# A nanobody against the helix and loop face of a SinR-like protein

The covered surface of this SinR-like protein from Enterobacterales combined two loops with neighboring helices and strands. It offered charged side chains, exposed backbone and aromatic residues to a 125-residue nanobody.

Target sequence: MARYIITYDLVNRKDYGPLIERIKKYRKWAHPLESVWIVMTDDSATKIRDDLKNCLDNDDKVLVMKTTQGASWSGLNNNVSEWIKNNPAS

Starting nanobody: EVQLVESGGGLVQPGGSLRLSCAASGVTGRITLMGWFRQAPGKGREFVATHSDISGRRRTNYADSVKGRFTISRDNAGNSVYLQMNSLRAEDTAVYYCLFHVFYSGVGRADVSYWGQGTQVTVSS

Here is the predicted structure of the unmutated complex.
């Protein structure tokens, strides 16, 4: 499995509940910030993006980026902090 | 338990006004979106208006069919959303649903969409 950051900027008027439910279908995920998710998957960044685009409007923005091992954070809750520690990049 | 309670629907003549309210209780996360959708008989649910605040980026959006006539607003506490509907037309007749999205930071509890039960708006001469 690889570790990915997913971030988005939702511009239009659509209910974004379907996007959230699609991301939650990844078996391992964390939601550290309002528009930022971290997921573990064997899917490629391109496949993740394509799957999420089915839940987005044409003017929404999404970025999917594979992470390296190093991470640093401040102000996250303890559950998210422990999740990141326990789910390193391969 | 999160509950959304809608009010303010009713029967009104064309050209009249109504104000819808939706109050959320039991919310422990951050409300990132409040909005209104409607469903006319025999049709799908359609977008009416939203107010969102995601990571400090605030947006207000309206369906083209209601621009200039409807105004979405919220109270300062952020747990209630309103829809002021002016210059009502027969085609505005629908059940109106409120929608809240709530952000929960975490690993087992993420953003949740909450819908109200709906309130009927009927515009008839």

All structures and outcomes here came from computational prediction, with nothing measured at the bench. Numbering runs sequentially along each chain, without an antibody scheme. Every replacement was in the nanobody, and each candidate was compared with the parent, the best design up to that point. Replacements were carried forward only when a candidate became the new parent.

## CDR3 and the CDR2 edge

The first candidate changed serine 55 to arginine, arginine 59 to lysine and valine 107 to leucine, and was predicted to bind worse. In the parent, Ser55 had hydrogen-bonded to target Glu34, Arg59 had formed a salt bridge with target Asp9, and Val107 had nestled against target Ala30, Asn79, Val80 and Trp83. Leucine may have been too long there, but the candidate had no reliable placement to inspect.

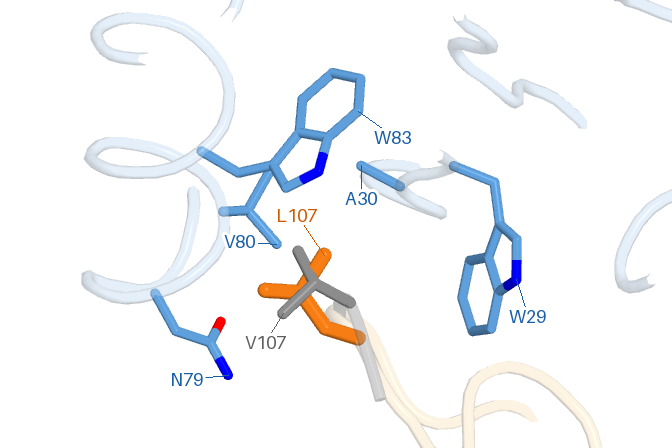
Valine 107 to leucine beside target Ala30, Asn79, Val80 and Trp83, with the old side chain gray, the new one orange and target residues blue. The close-ups each come from a single predicted structure, whose polar contacts are dashed; the discussion ignores those that don't recur across predictions.

Replacing phenylalanine 103 with tryptophan, serine 105 with threonine and glycine 108 with isoleucine had a negative predicted effect. Phe103 had rested on target His31, Leu33 and Glu34, while Ser105 had bonded to the backbone of target His31 and Pro32. Gly108 had only grazed target Trp29. All three replacements added bulk, which might explain why the binding arrangement became uncertain.

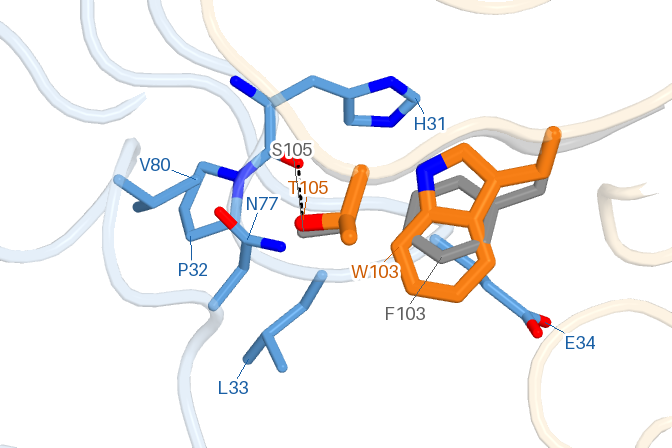
Phenylalanine 103 to tryptophan and serine 105 to threonine, with target His31, Pro32, Leu33 and Glu34.

Aspartate 53 to serine, serine 55 to asparagine and arginine 58 to glutamate were together predicted to bind better, and this candidate became the parent. Asn55 kept the backbone hydrogen bond with target Glu34 and added a bond to target Ser35, plausibly through its longer reach. Position 53 still only brushed Glu34, and position 58 had no lasting contact either way. The new bond was a likely contributor, though it was not tested alone.

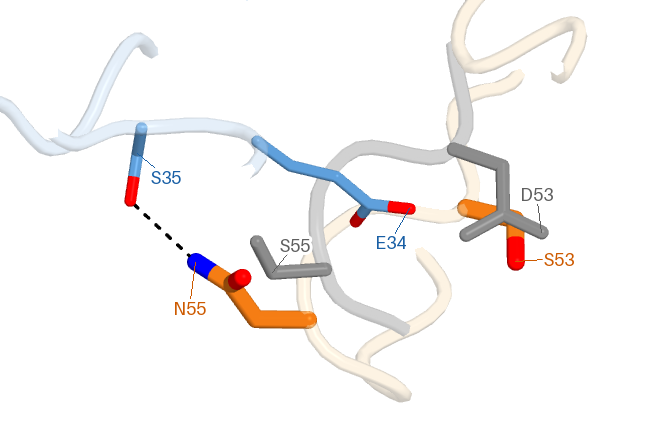
Serine 55 to asparagine and aspartate 53 to serine, with target Glu34 and Ser35.

## Around target His31 and Asp9

The calculation strongly disfavored leucine 33 to alanine, arginine 57 to isoleucine and glycine 106 to alanine. In the parent, the nanobody's Leu33 had lain against target Asn12, Arg57 had paired with target Asp9, and Gly106 had shared a backbone-to-backbone hydrogen bond with target His31. No dependable pose emerged, so the cause could not be narrowed down.

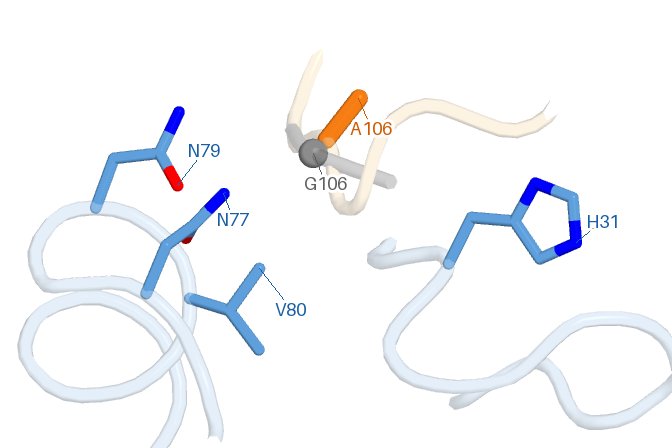
Glycine 106 to alanine, with target His31, Asn77, Asn79 and Val80.

A candidate with serine 52 to tyrosine, histidine 101 to leucine and glycine 106 to tyrosine was predicted to bind much worse. Ser52 had hydrogen-bonded to target Asn12, and His101 had leaned on target Tyr16. Two large rings in place of very small residues could have obstructed the approach, although the complex was too uncertain to show this.

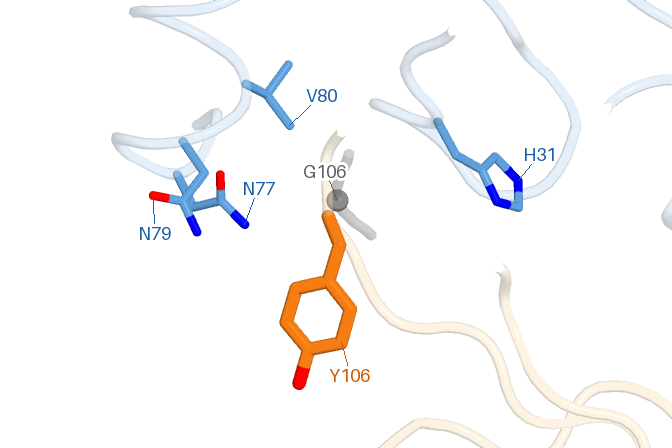
Glycine 106 to tyrosine, with target His31, Asn77, Asn79 and Val80.

Threonine 32 to valine with arginine 59 to serine was strongly favored by the calculation and became the parent. Val32 touched target Glu34 more lightly than threonine had. Ser59 gave up the salt bridge to target Asp9 and a bond to the backbone of target Leu10, and Arg57 lost its Asp9 bridge too. Elsewhere, His101 gained packing on target Ile20, and Ser113 bonded to the backbone of target Gly17. Exposed salt bridges often contribute little, and releasing these may have let CDR3 settle more closely.

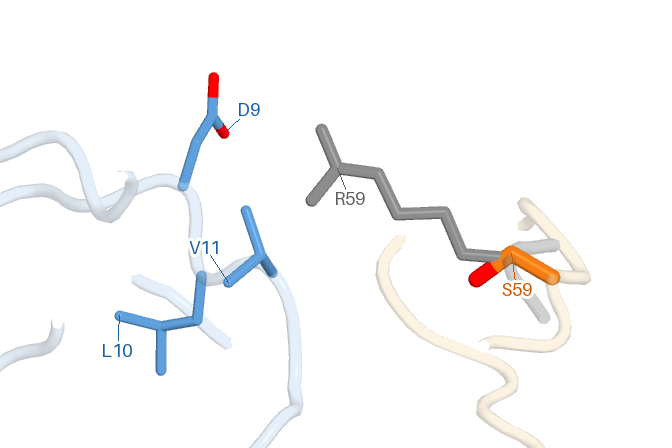
Arginine 59 to serine, with target Asp9, Leu10 and Val11.

Changing both serine 105 and glycine 106 to aspartate was expected to hurt considerably. These residues had gripped the target's backbone at His31 and Pro32. Adjacent negative charges would be costly to strip of water and could repel the backbone carbonyls, a possible reason that no convincing pose was found.

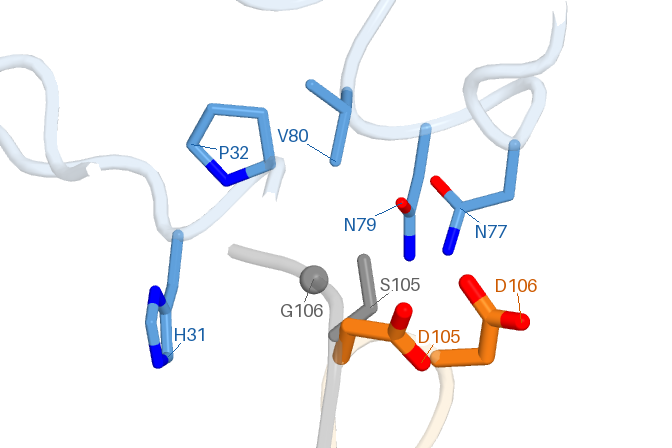
Serine 105 and glycine 106 to aspartate, laid onto the parent's pose, with target His31, Pro32, Asn77 and Asn79.

For valine 32 to threonine, glycine 106 to alanine and serine 113 to arginine, the predicted effect was strongly negative. The first restored a starting residue near target Glu34. The others enlarged residues that had bonded to target His31 and to target Asp15 and Gly17, respectively. Either might have caused crowding, but the new contacts could not be trusted.

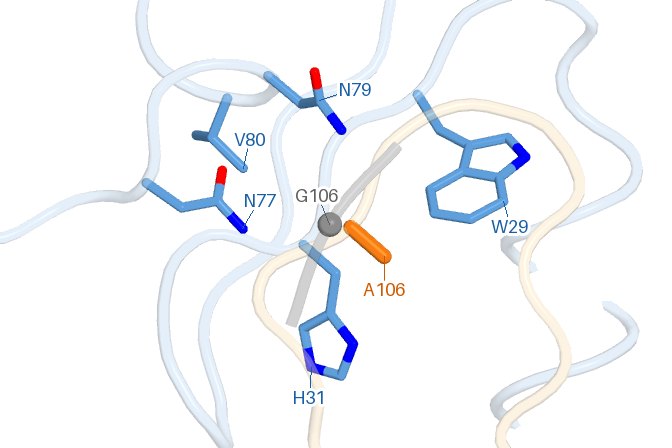
Glycine 106 to alanine, with target Trp29, His31, Asn79 and Val80.

Tyrosine 104 to valine, serine 105 to glycine and valine 112 to proline gave a candidate predicted to bind far worse. Tyr104 had only skimmed target His31, and Val112 had no regular partner. Glycine removed the hydroxyl that had bonded to the target's backbone, while proline may have reshaped CDR3. The pose was left unresolved.

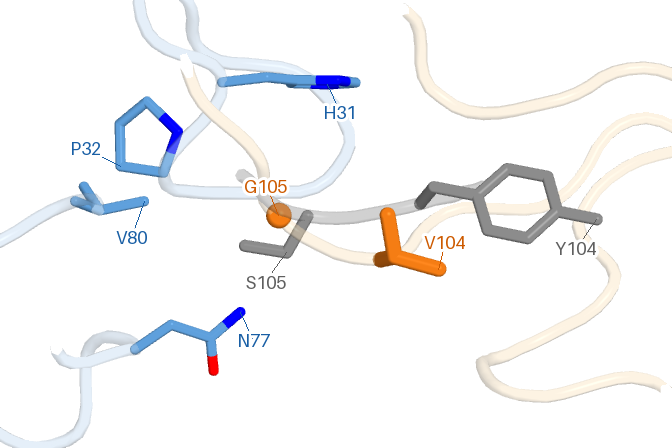
Serine 105 to glycine and tyrosine 104 to valine, with target His31, Pro32, Asn77 and Val80.

## The Glu34 and Asp15 loops

The combination of valine 32 to leucine, leucine 99 to isoleucine and phenylalanine 103 to leucine was heavily disfavored. Val32 had grazed target Glu34, Leu99 had rested on target Asp15, and Phe103 had spanned target His31, Leu33 and Glu34. All three positions stayed hydrophobic, yet no reliable complex formed in the model, suggesting that shape mattered as well.

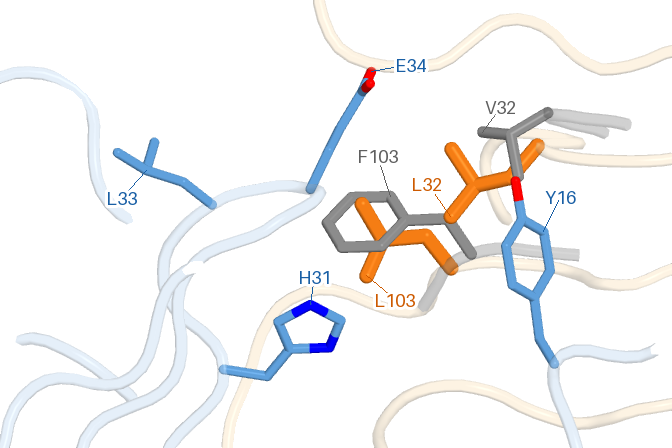
Phenylalanine 103 and valine 32 to leucine, with target Tyr16, His31, Leu33 and Glu34.

Isoleucine 54 to tyrosine, paired with phenylalanine 103 to leucine, was expected to hurt greatly. Tyr54 traded light contacts with target Asn12, Glu34 and Ser35 for packing on target Leu10. Leu103 kept only Glu34 of its three partners. Ser105 also lost both bonds to the target's backbone, and His101 left target Ile20. The flat phenyl ring may have braced this stretch of CDR3, though Tyr54 could also have shifted it.

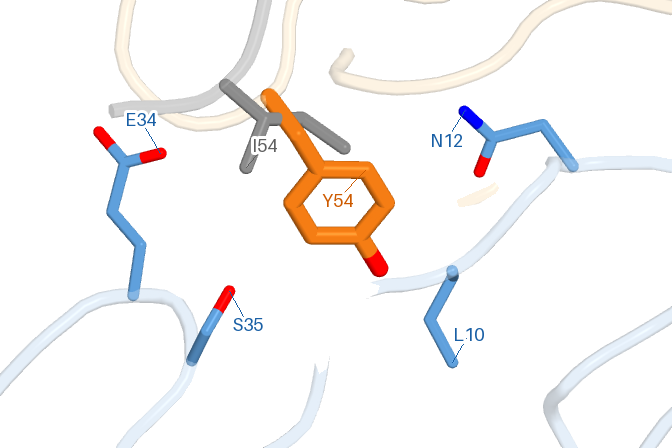
Isoleucine 54 to tyrosine, with target Leu10, Asn12, Glu34 and Ser35.

Predicted binding was much worse with asparagine 55 to serine, arginine 57 to isoleucine and serine 113 to threonine. Ser55 lost the bond to target Ser35, while position 57 remained disengaged. Thr113 made neither of serine's hydrogen bonds to target Asp15 and Gly17, perhaps because its extra methyl turned the hydroxyl away. His101's packing on target Tyr16 and Trp115's bond to Asp15 disappeared too.

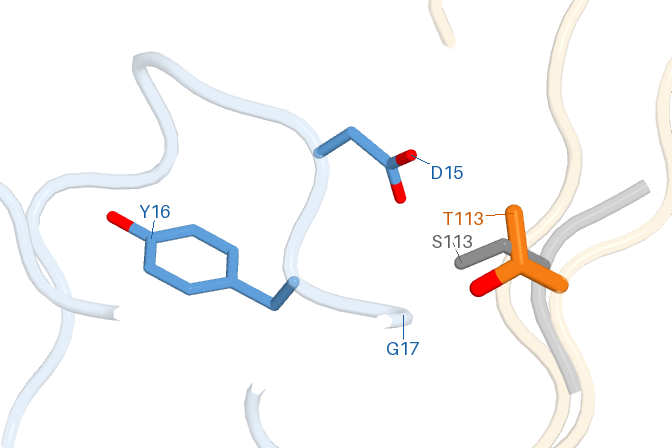
Serine 113 to threonine, with target Asp15, Tyr16 and Gly17.

## The length of CDR3 and its CDR1 and CDR2 neighbors

Isoleucine 54 to histidine, tyrosine 104 to alanine and glycine 106 to threonine had a large negative predicted effect. Ile54 and Tyr104 had touched the target only lightly, whereas Gly106 had bonded directly to target His31. Branched threonine may not have suited that turn, but without a credible pose this remained an inference.

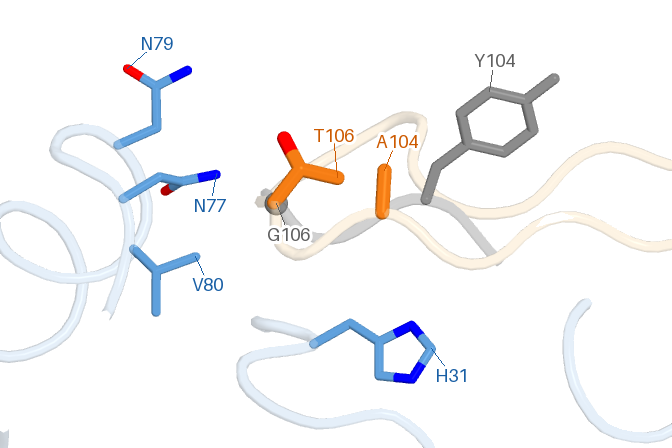
Glycine 106 to threonine and tyrosine 104 to alanine, with target His31, Asn77, Asn79 and Val80.

Arginine 30 to tyrosine with glycine 106 to aspartate was strongly disfavored. Tyr30 still lay against target Glu34 but could not form the salt bridge. Asp106 kept the backbone bond to target His31 and added a bond to target Asn79, so a side chain could fit here in the model. However, Leu99's packing and Trp115's bond at target Asp15 were lost, as was Ser113's bond to target Gly17. Accommodating aspartate may have moved the far end of the loop.

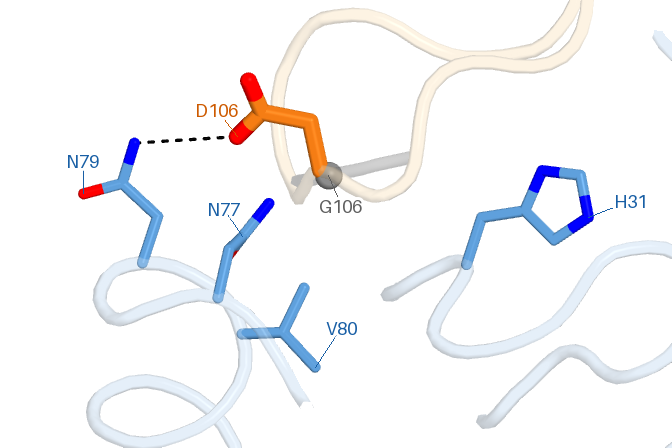
Glycine 106 to aspartate, with target His31, Asn77, Asn79 and Val80.

The candidate carrying asparagine 55 to glutamine, phenylalanine 103 to isoleucine and aspartate 111 to asparagine was predicted to bind far worse. It lengthened the side chain that had reached target Ser35 and removed the ring beside target Leu33. It also neutralized Asp111, which had touched target Ile20 and hydrogen-bonded to target His31. Its placement was too doubtful to separate these effects.

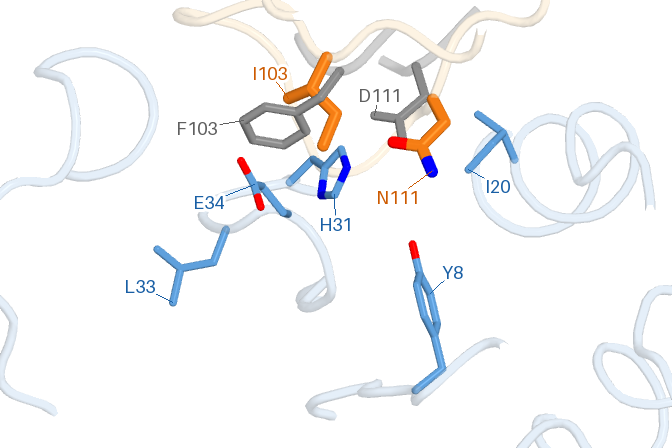
Phenylalanine 103 to isoleucine and aspartate 111 to asparagine, laid onto the parent's pose, with target Ile20, His31, Leu33 and Glu34.

Valine 32 to aspartate, valine 107 to asparagine and alanine 110 to tyrosine were together expected to hurt badly. Asp32 put a negative charge near target Glu34, and Asn107 brought a polar group to the largely nonpolar patch at target Val80 and Trp83. Tyr110 replaced a methyl that had tucked against target Lys24, Trp29 and Trp37. Each was a plausible mismatch, and no firm pose resulted.

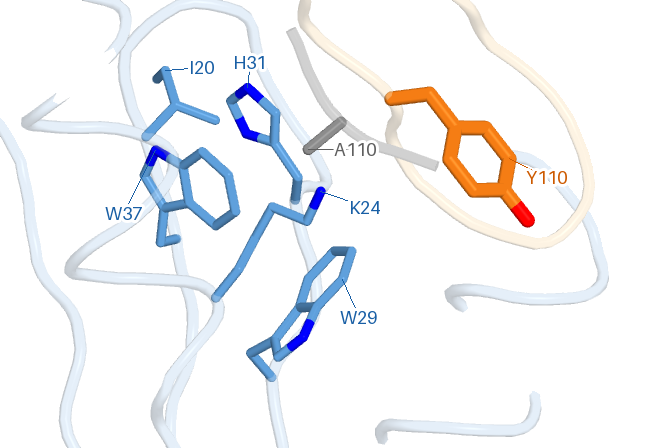
Alanine 110 to tyrosine, laid onto the parent's pose, with target Lys24, Trp29 and Trp37.

The calculation heavily disfavored leucine 33 to asparagine, histidine 101 to tryptophan and alanine 110 to tryptophan. The nanobody's Leu33 had contacted target Asn12, and His101 had fitted against target Tyr16 and Ile20. The complex could not be modelled reliably, but tryptophan, like tyrosine, probably exceeded the room at position 110.

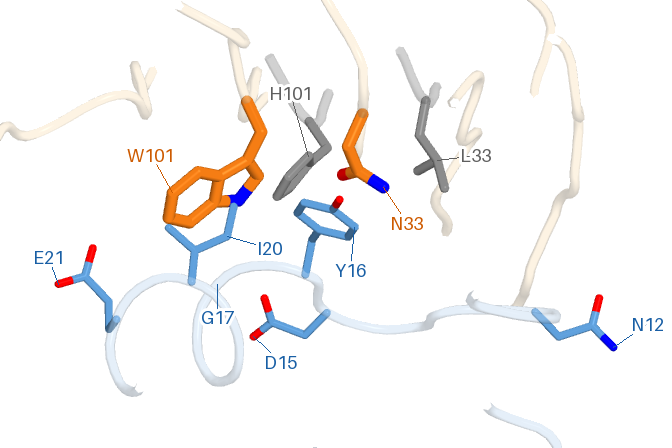
Histidine 101 to tryptophan and leucine 33 to asparagine, with target Asn12, Asp15, Tyr16 and Ile20.

With aspartate 111 to tyrosine and serine 113 to histidine, the predicted effect was sharply negative. Both original residues had made short-reaching hydrogen bonds, Asp111 to target His31 and Ser113 to target Asp15 and Gly17. Rings seemed unlikely to reproduce that geometry, and the pose was uncertain.

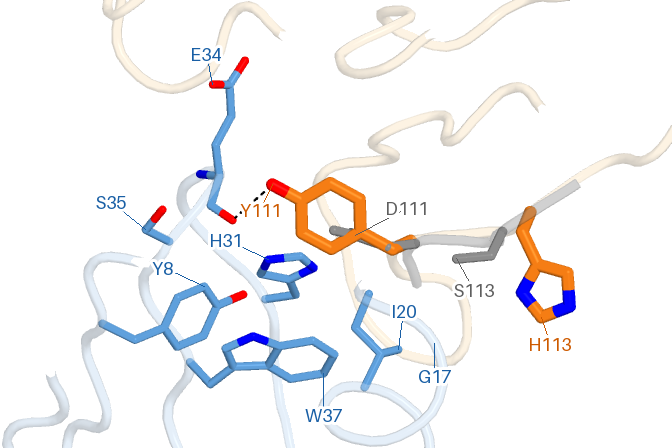
Aspartate 111 to tyrosine and serine 113 to histidine, with target Gly17, Ile20, His31 and Trp37.

Tyrosine 104 to valine with serine 113 to threonine was predicted to bind much worse. Val104 brushed target His31 as tyrosine had, while Thr113 again lacked both hydrogen bonds. Ala110 gained a backbone bond to target Lys24 but lost its packing there and on target Trp37, and Leu99 slipped off target Asp15. The repeated loss implicated threonine, without clearing valine.

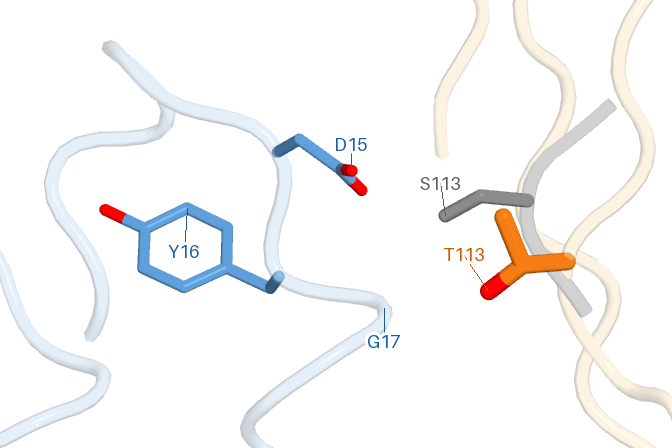
Serine 113 to threonine, with target Asp15, Tyr16 and Gly17.

## The whole interface

The best design came from the sixth candidate. It carried threonine 32 to valine, aspartate 53 to serine, serine 55 to asparagine, arginine 58 to glutamate and arginine 59 to serine. It had a confidently modelled interface and was predicted to bind far better than the start.

Final nanobody: EVQLVESGGGLVQPGGSLRLSCAASGVTGRIVLMGWFRQAPGKGREFVATHSSINGRESTNYADSVKGRFTISRDNAGNSVYLQMNSLRAEDTAVYYCLFHVFYSGVGRADVSYWGQGTQVTVSS

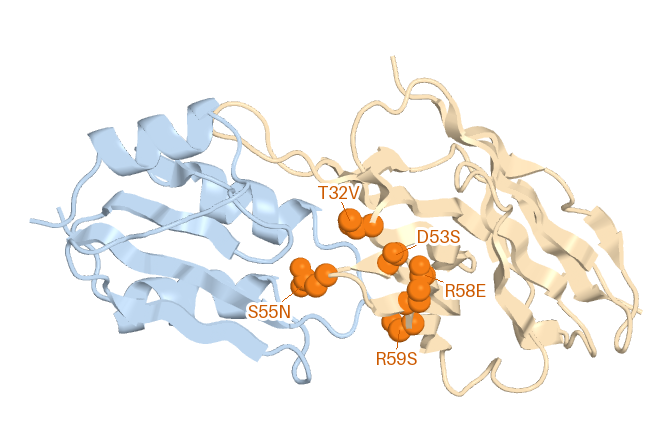
The final complex, with the target pale blue, the nanobody pale orange and side chains differing from the start as orange spheres.

The predictions favored keeping CDR3 intact, although replacements always came in groups, so every single-position preference was an inference. The loop carried the interface with a phenyl ring at 103 over target His31, Leu33 and Glu34, and with Ser105 and Gly106 against the target's backbone. Compact nonpolar Val107 and Ala110 sat beside the target's tryptophans, His101 lay on target Tyr16 and Ile20, and Asp111 bonded to target His31. A small, unbranched hydroxyl at 113, with Leu99 and Trp115, held the target's Asp15 loop.

Around that core, the predictions favored a positive charge at 30 for target Glu34, an amide at 55 for target Ser35, and valine at 32 together with serine at 59. Salt bridges to target Asp9 appeared dispensable. The changes to avoid were added bulk at 106, 110 or 113, other residues in place of Phe103, and loss of the Ser105 bonds to the target's backbone.